A minibinder at the surface of a Shewanella DUF1285 protein

The target was a DUF1285 domain-containing protein from Shewanella, or possibly one domain of it, with this sequence: MSESSKTADCELAKLTKGAPLCSEDPLFNITTQGDWYYRGERLPNKFARLFSSILHCIDGQYYLITPAEKLRVMVADAALIIVGYEQKEHAFLLDSALETKHKVENVKAFELNDEGIFLELERGLKAKLGRACYYRFINQFIISEN

The starting design was a 63-residue minibinder: VDEALAEFASRHSPGAGRFYRRLSRERERRGDDRPVTLLAYMEAMRARARRRGLADDDPRADQ

In silico complex, binder last:
Amino acid sequence: MSESSKTADCELAKLTKGAPLCSEDPLFNITTQGDWYYRGERLPNKFARLFSSILHCIDGQYYLITPAEKLRVMVADAALIIVGYEQKEHAFLLDSALETKHKVENVKAFELNDEGIFLELERGLKAKLGRACYYRFINQFIISEN
Amino acid sequence: VDEALAEFASRHSPGAGRFYRRLSRERERRGDDRPVTLLAYMEAMRARARRRGLADDDPRADQ
Repeated sequence: MSESSKTADCELAKLTKGAPLCSEDPLFNITTQGDWYYRGERLPNKFARLFSSILHCIDGQYYLITPAEKLRVMVADAALIIVGYEQKEHAFLLDSALETKHKVENVKAFELNDEGIFLELERGLKAKLGRACYYRFINQFIISEN
Repeated sequence: VDEALAEFASRHSPGAGRFYRRLSRERERRGDDRPVTLLAYMEAMRARARRRGLADDDPRADQ
């Protein structure tokens, strides 16, 4: 019997052992402003912050993953809105609107396009600079690059 | 499984971890060996807050 490579599947199995995908109908939504909703009701930040720590993006789809279940989350734009950053040497320490903290290794992690400035964070999460943070970044790194 | 989930919940609020463990013990006492799901946990927290007359975002709801 050949051994199969299952590195990614093994990690999911550890997190979702015995749990099926519960529903194709997403009960959770993250708006373009980064606000979490559950069945149309705004979730308090305490729940949103907790759930963001188990949010994964796998093949472009977002899920809350625990050992007991895997729940779809509809993400309108980005999973996290970055409202502040501090550069320390080459790295950036980021603060989200949910009061979560993140780190990227250097300025190359910031991806600029016509829709805004984005980053890929842990667990494949897409983050977006909020409006004030966007203008701060542009002034600091784009306008002053020369 | 339940202990791992309780530790996970505790990382964001000690009250969340305690509540999760209480739910788990209550289900185990009734002979239900299925883990408390994230959805079940959230629904129970919201129901508990409503019975106590607290808004969902009230810090006391975690106690």

The site combined a hydrophobic helical face (F47, L50, F51, I54) with strand residues (Y38, E69, L71), bordered by the charged side chains of R39, E41 and K46. The starting binder met it mainly through helices 1 and 3 and a C-terminal loop.

All structures here were computed, and every statement about binding came from a predicted assessment of the interface, not from a measurement. Each step made substitutions in the incumbent, the best design up to that point, and was judged against it.

1. H12A in helix 1 and D56A in the terminal loop made the modelled interaction much stronger. H12 had touched target L50 and hydrogen-bonded to target S53; in a shifted pose, A12 lay against target F47. Position 56 exchanged target P44 and K46 for E41, while binder F8, A16 and L38 gained contact with target F51, F47 and L71, respectively. The smaller side chains may have let the hydrophobic surfaces settle together, although their separate shares were unclear. Both were carried forward.

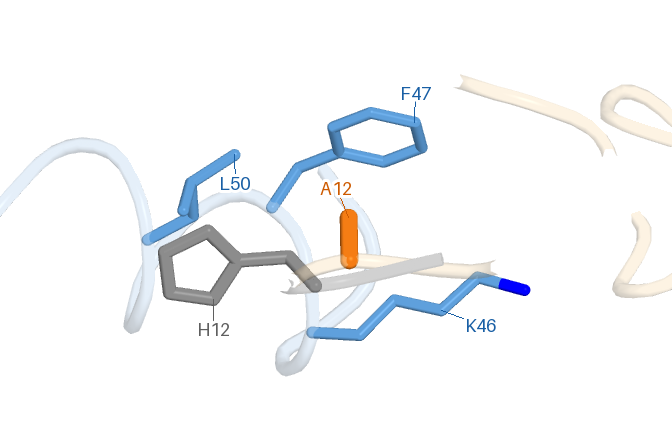
H12A beside target K46, F47 and L50, with the old binder laid onto the new pose, the old side chain gray, the new one orange and target residues blue. Throughout, dashed lines are the polar contacts of just the one model drawn; the text goes by what most predictions agree on, which may be fewer bonds.

2. T37I, in the loop before helix 3, was predicted to bind far worse and was dropped. Threonine had rested against target E69, but the variant could not be placed on the target with confidence. A hydroxyl may suit this polar neighborhood or steady the start of the helix, though no reliable contacts were available to show it.

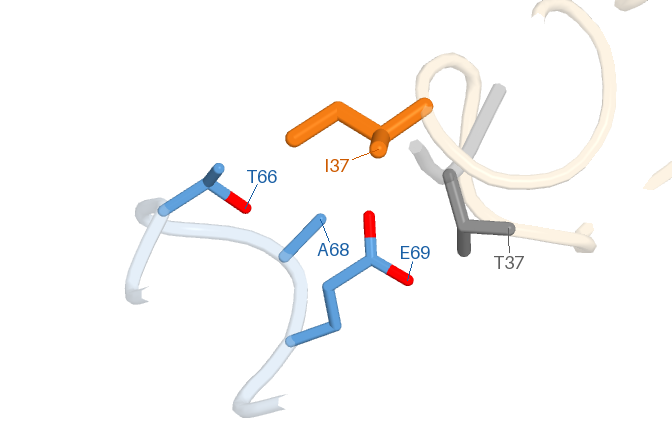
T37I near target T66, A68 and E69, with the variant laid onto the earlier pose.

3. With F8L in helix 1, the design was predicted to bind more weakly. Phenylalanine had spanned target L50, F51 and I54, whereas leucine reached only L50 and I54. Both side chains are hydrophobic, so the difference probably lay in the ring's reach and its aromatic partner. The incumbent kept F8.

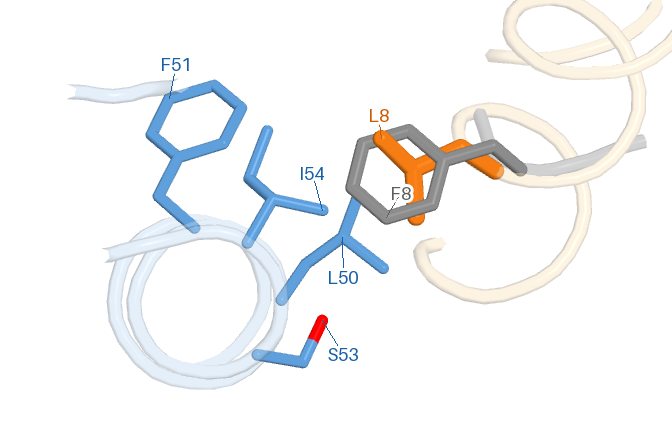
F8L facing target L50, F51 and I54.

4. The pair L38W, in helix 3, and A56Y was predicted to be very harmful. W38 kept the backbone hydrogen bond to target E69 and the contact with F51, but traded target L71 for L50. Y56 extended beyond target E41 to L43 and P44, and binder R46 lost its packing against target R39. The added bulk may have fitted poorly at either position; neither substitution was retained.

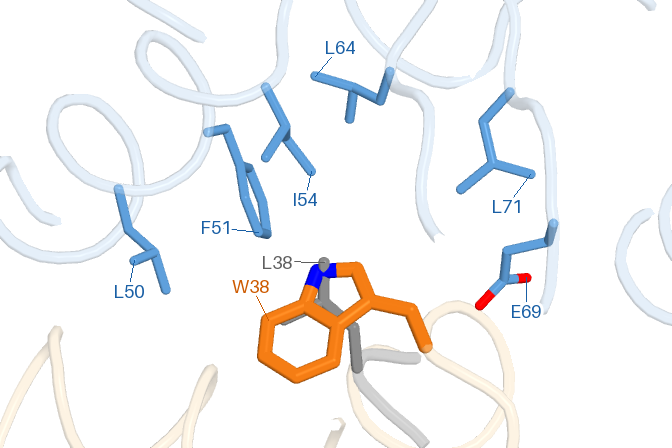
L38W among target L50, F51, E69 and L71.

5. A9L in helix 1 was predicted to bind more tightly and entered the incumbent. Alanine had only grazed target L50, and leucine lightly brushed both L50 and F51. Such faint contacts explained little, although leucine may have extended the hydrophobic surface beside binder F8.

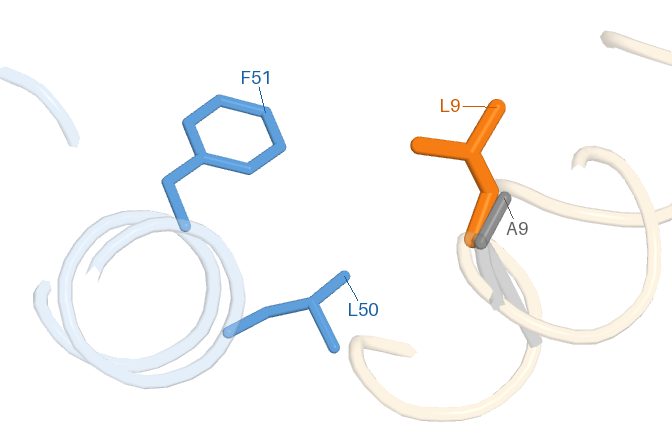
A9L near target L50 and F51.

6. When F8I was combined with L38E, the modelled interaction became much weaker, and no dependable pose emerged. F8 had covered target L50, F51 and I54, and L38 had lain against target F51 and L71. Losing the ring, or placing a carboxylate among hydrophobic groups and near target E69, could each have been costly. Both were discarded.

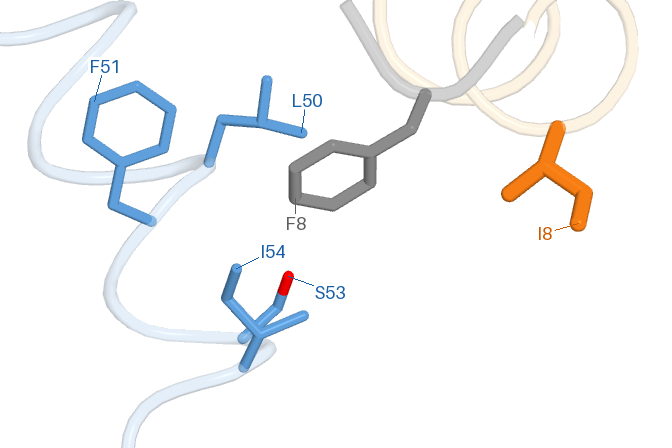
F8I near target L50, F51 and I54, with the variant laid onto the earlier pose.

7. F8L together with the loop substitution A55D was predicted to bind worse. Position 55 made no lasting contact with the target as either alanine or aspartate, while L8 again fell short of target F51. That loss was the likelier cause, and the incumbent stood.

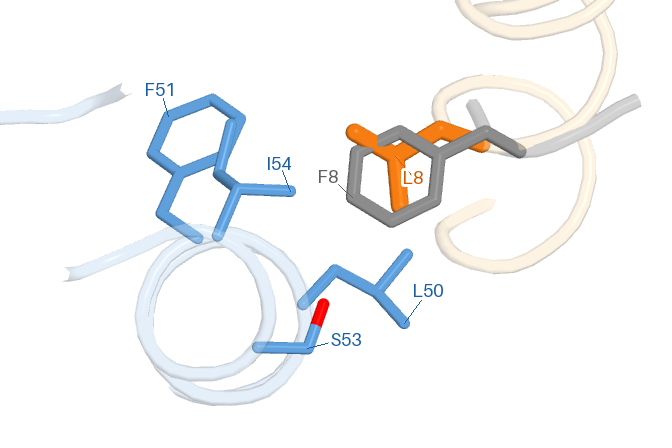
F8L alongside target L50, F51, S53 and I54.

8. Pairing F8L with A56P also weakened the modelled interaction. Proline restricts a loop's backbone, yet it touched target E41 just as alanine had. It apparently did not make up for the missing contact between position 8 and target F51, and the pair was set aside.

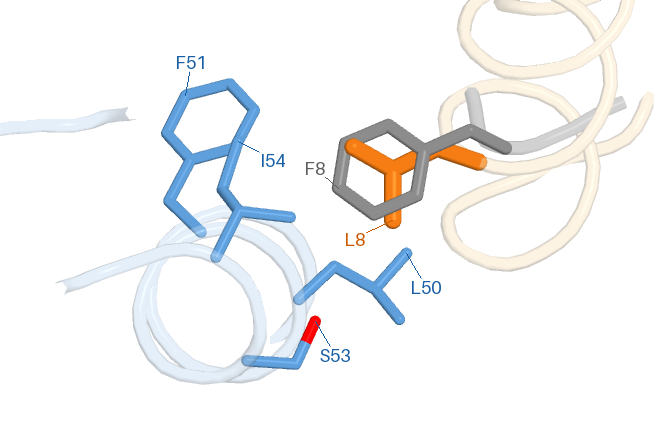
F8L with target L50, F51 and I54 nearby.

9. T37H with E43F in helix 3 was predicted to be harmful. H37 kept target E69 and added A68. Binder E43 had formed a hydrogen bond to target Y38 and a salt bridge with target R39, but phenylalanine, which can form neither, merely skimmed them. This polar loss was a plausible cause, though histidine's effect was not separated from it. Neither was kept.

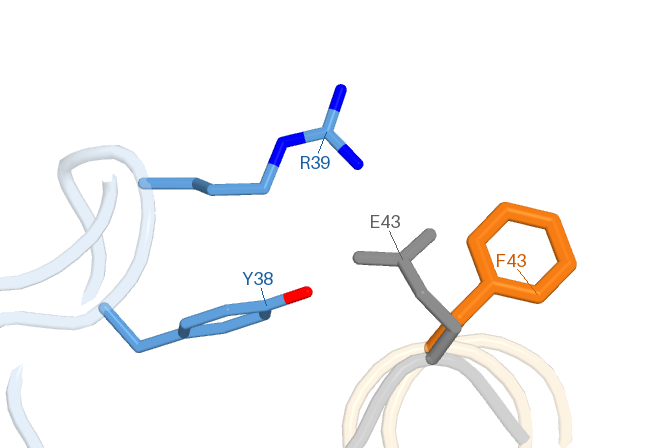
E43F opposite target Y38 and R39.

10. A variant carrying L38N and A56R was predicted to bind more weakly and was not adopted. N38 added a hydrogen bond to target E69 but left L71, while R56 reached target Y38 and formed a salt bridge with E41. Binder M42, E43 and R46 lost packing against target F28, R39 and Y38, respectively. The new polar bonds seemed not to repay the poorer fit along helix 3.

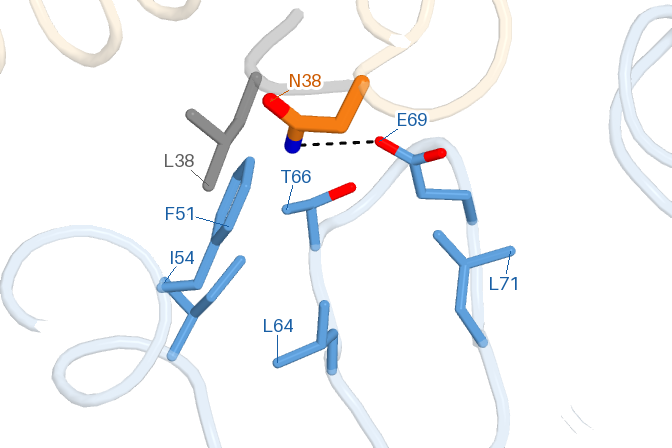
L38N among target F51, T66, E69 and L71.

11. F8L and L39H, the latter in helix 3, gave a design predicted to bind worse. H39 preserved the backbone hydrogen bond to target E69 and the contact with L27, but left target Y38 and L71 for C22. L8 lost target F51, which binder L9 now pressed against, and binder L38 gained target T66. Since F8L alone had fared similarly, histidine's contribution remained uncertain. The incumbent was unchanged.

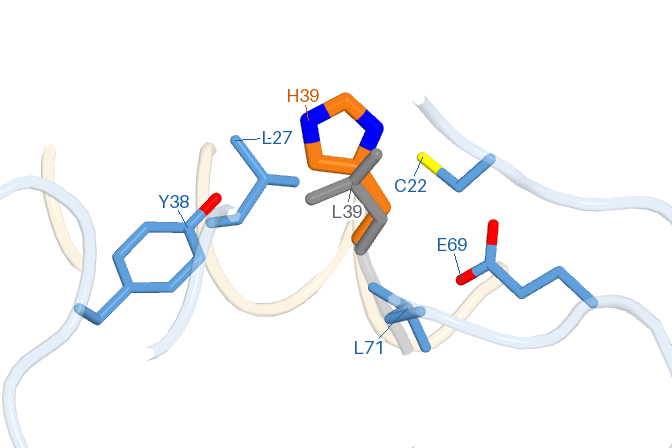
L39H near target C22, L27, Y38 and L71, with the old binder laid onto the new pose.

12. R46Y in helix 3 left the modelled interaction about the same. Arginine had formed a salt bridge with target E41 while lying near the like charge of target R39. Tyrosine instead lay against target Y38, E41 and L43 and hydrogen-bonded to the backbone of R42. Other contacts rearranged, including a move of binder A56 from target E41 to P44. Gains and losses appeared to cancel, and R46 stayed.

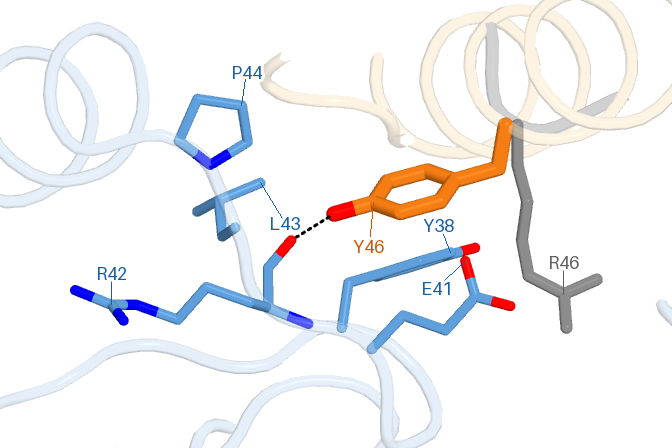
R46Y beside target Y38, E41, R42 and L43, with the old binder laid onto the new pose.

13. F8L alone, now in the presence of binder L9, was again predicted to be harmful. Position 8 lost target F51, and the salt bridge from binder R46 to target E41 also disappeared. The neighboring leucine seemed unable to stand in for the ring, so F8 remained.

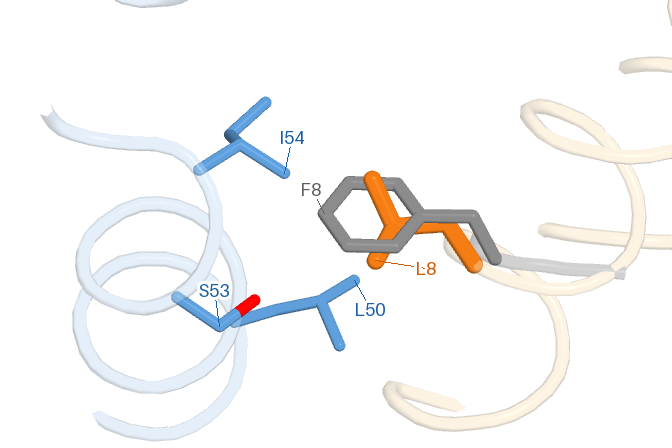
F8L near target L50, S53 and I54, with the old binder laid onto the new pose.

14. F8L with A56D was predicted to bind far more weakly and was rejected. L8 lacked target F51 as before, but the pose also shifted, D56 held no steady contact, and binder D62 left target F47. The larger penalty than for F8L alone implicated aspartate, perhaps through repulsion from target E41, against which alanine had rested.

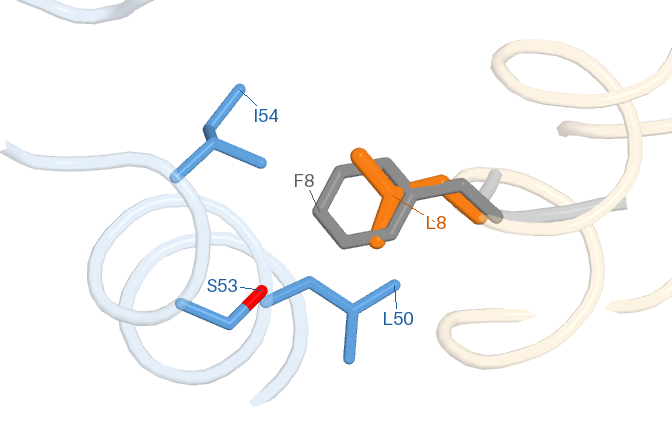
F8L and target L50, S53 and I54, with the old binder superposed on the new pose.

15. R11Q in helix 1 and M45R in helix 3 were together predicted to be helpful, and both joined the incumbent. Each position kept its partner, target L50 and F47 respectively. Binder A12 gained target K46 and binder M42 gained target L43, while binder D62 lost its salt bridge with target K46. Arginine can lie against an aromatic ring much as methionine does, but the contacts did not show which substitution mattered.

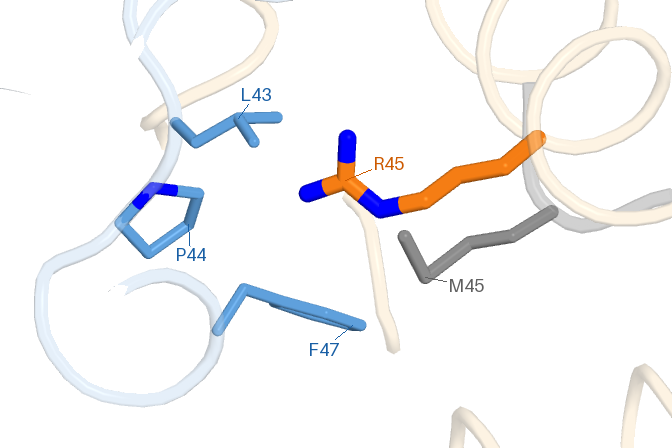
M45R beside target L43, P44 and F47.

16. A40E in helix 3 was predicted to be harmless but brought no clear gain. Neither side chain engaged the target consistently, which probably explained why the added charge was tolerated. Alanine was retained.

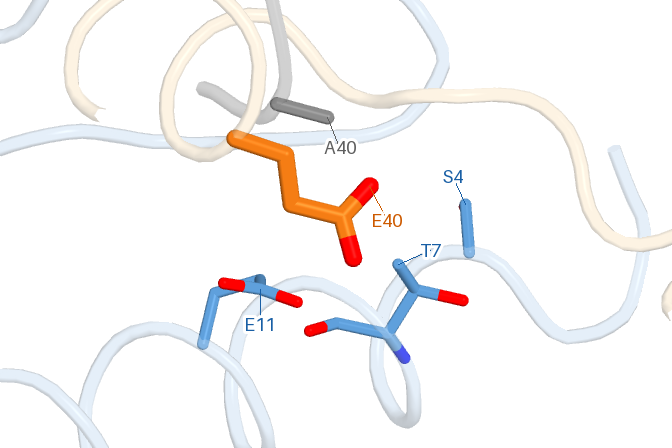
A40E with target S4, T7 and E11.

17. After A16L in helix 2, the modelled interaction was much weaker. Leucine still touched target F47, but binder A12 and D62 both lost that ring, and binder D57 lost target R42. D62 recovered its salt bridge with target K46. The larger side chain probably held its neighbors away from F47, and the incumbent kept A16.

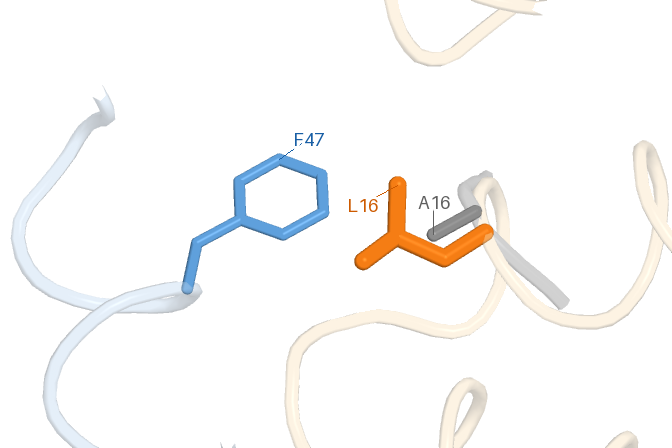
A16L next to target F47.

18. E28R, also in helix 2, was predicted to bind about as well as the incumbent. The position had no persistent target partner before or after, so the charge reversal was presumably too remote to matter. It was not carried forward.

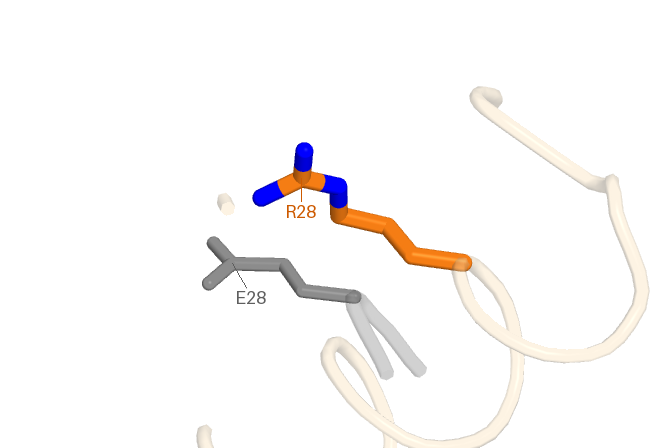
E28R, with no target residue close enough to be drawn.

19. F8E with M42I in helix 3 was predicted to bind far worse. E8 retained target L50 but gave up F51 and I54; I42 retained target Y38 and F51 but gave up F28 and L43. The pose shifted, bringing binder S13 and D62 to target K46 while binder Q11, A12 and L38 lost target L50, F47 and L71, respectively. A charge on the hydrophobic face and a shorter, branched replacement for methionine may both have contributed. Neither was kept.

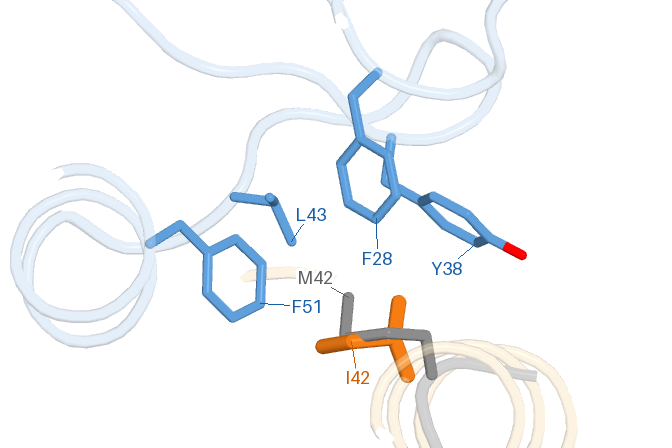
M42I among target F28, Y38, L43 and F51.

The best design of the series carried A9L, R11Q, H12A, M45R and D56A. Its interface was modelled with confidence, and it was predicted to bind far better than the starting design.

Its sequence was: VDEALAEFLSQASPGAGRFYRRLSRERERRGDDRPVTLLAYMEARRARARRRGLAADDPRADQ

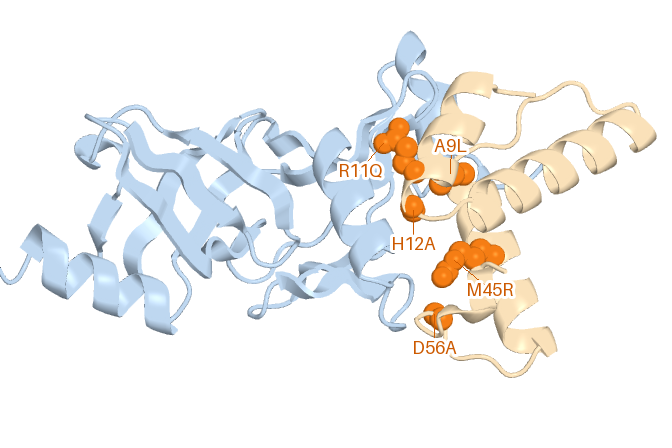
The whole final complex, with the target pale blue, the binder pale orange and the side chains that differ from the start as orange spheres.

The predictions favored a hydrophobic center built around target F51: phenylalanine at binder position 8, leucines at 38 and 39, and methionine at 42. The evidence was firmest for F8, because the others were changed only in pairs. Beside target F47 they favored alanines at binder positions 12 and 16. Leucine at 9 was also preferred, as were glutamine at 11 and arginine at 45 in combination.

Around this center, the favored design held target E69 through the backbone of binder residues 38 and 39, with threonine at 37. Binder E43 paired with target Y38 and R39, and binder R46 and R50 with target E41, although tyrosine served about equally at 46. Binder positions 28 and 40 tolerated changes of charge.

The models argued against leucine at binder position 8 or 16, isoleucine at 37 and aspartate at 56, and less directly against bulky or polar residues at 38 and loss of the carboxylate at 43. Overall, they favored an aromatic ring that reached target F51, small side chains at 12 and 16 that left room for target F47, and matched polar groups at the rim.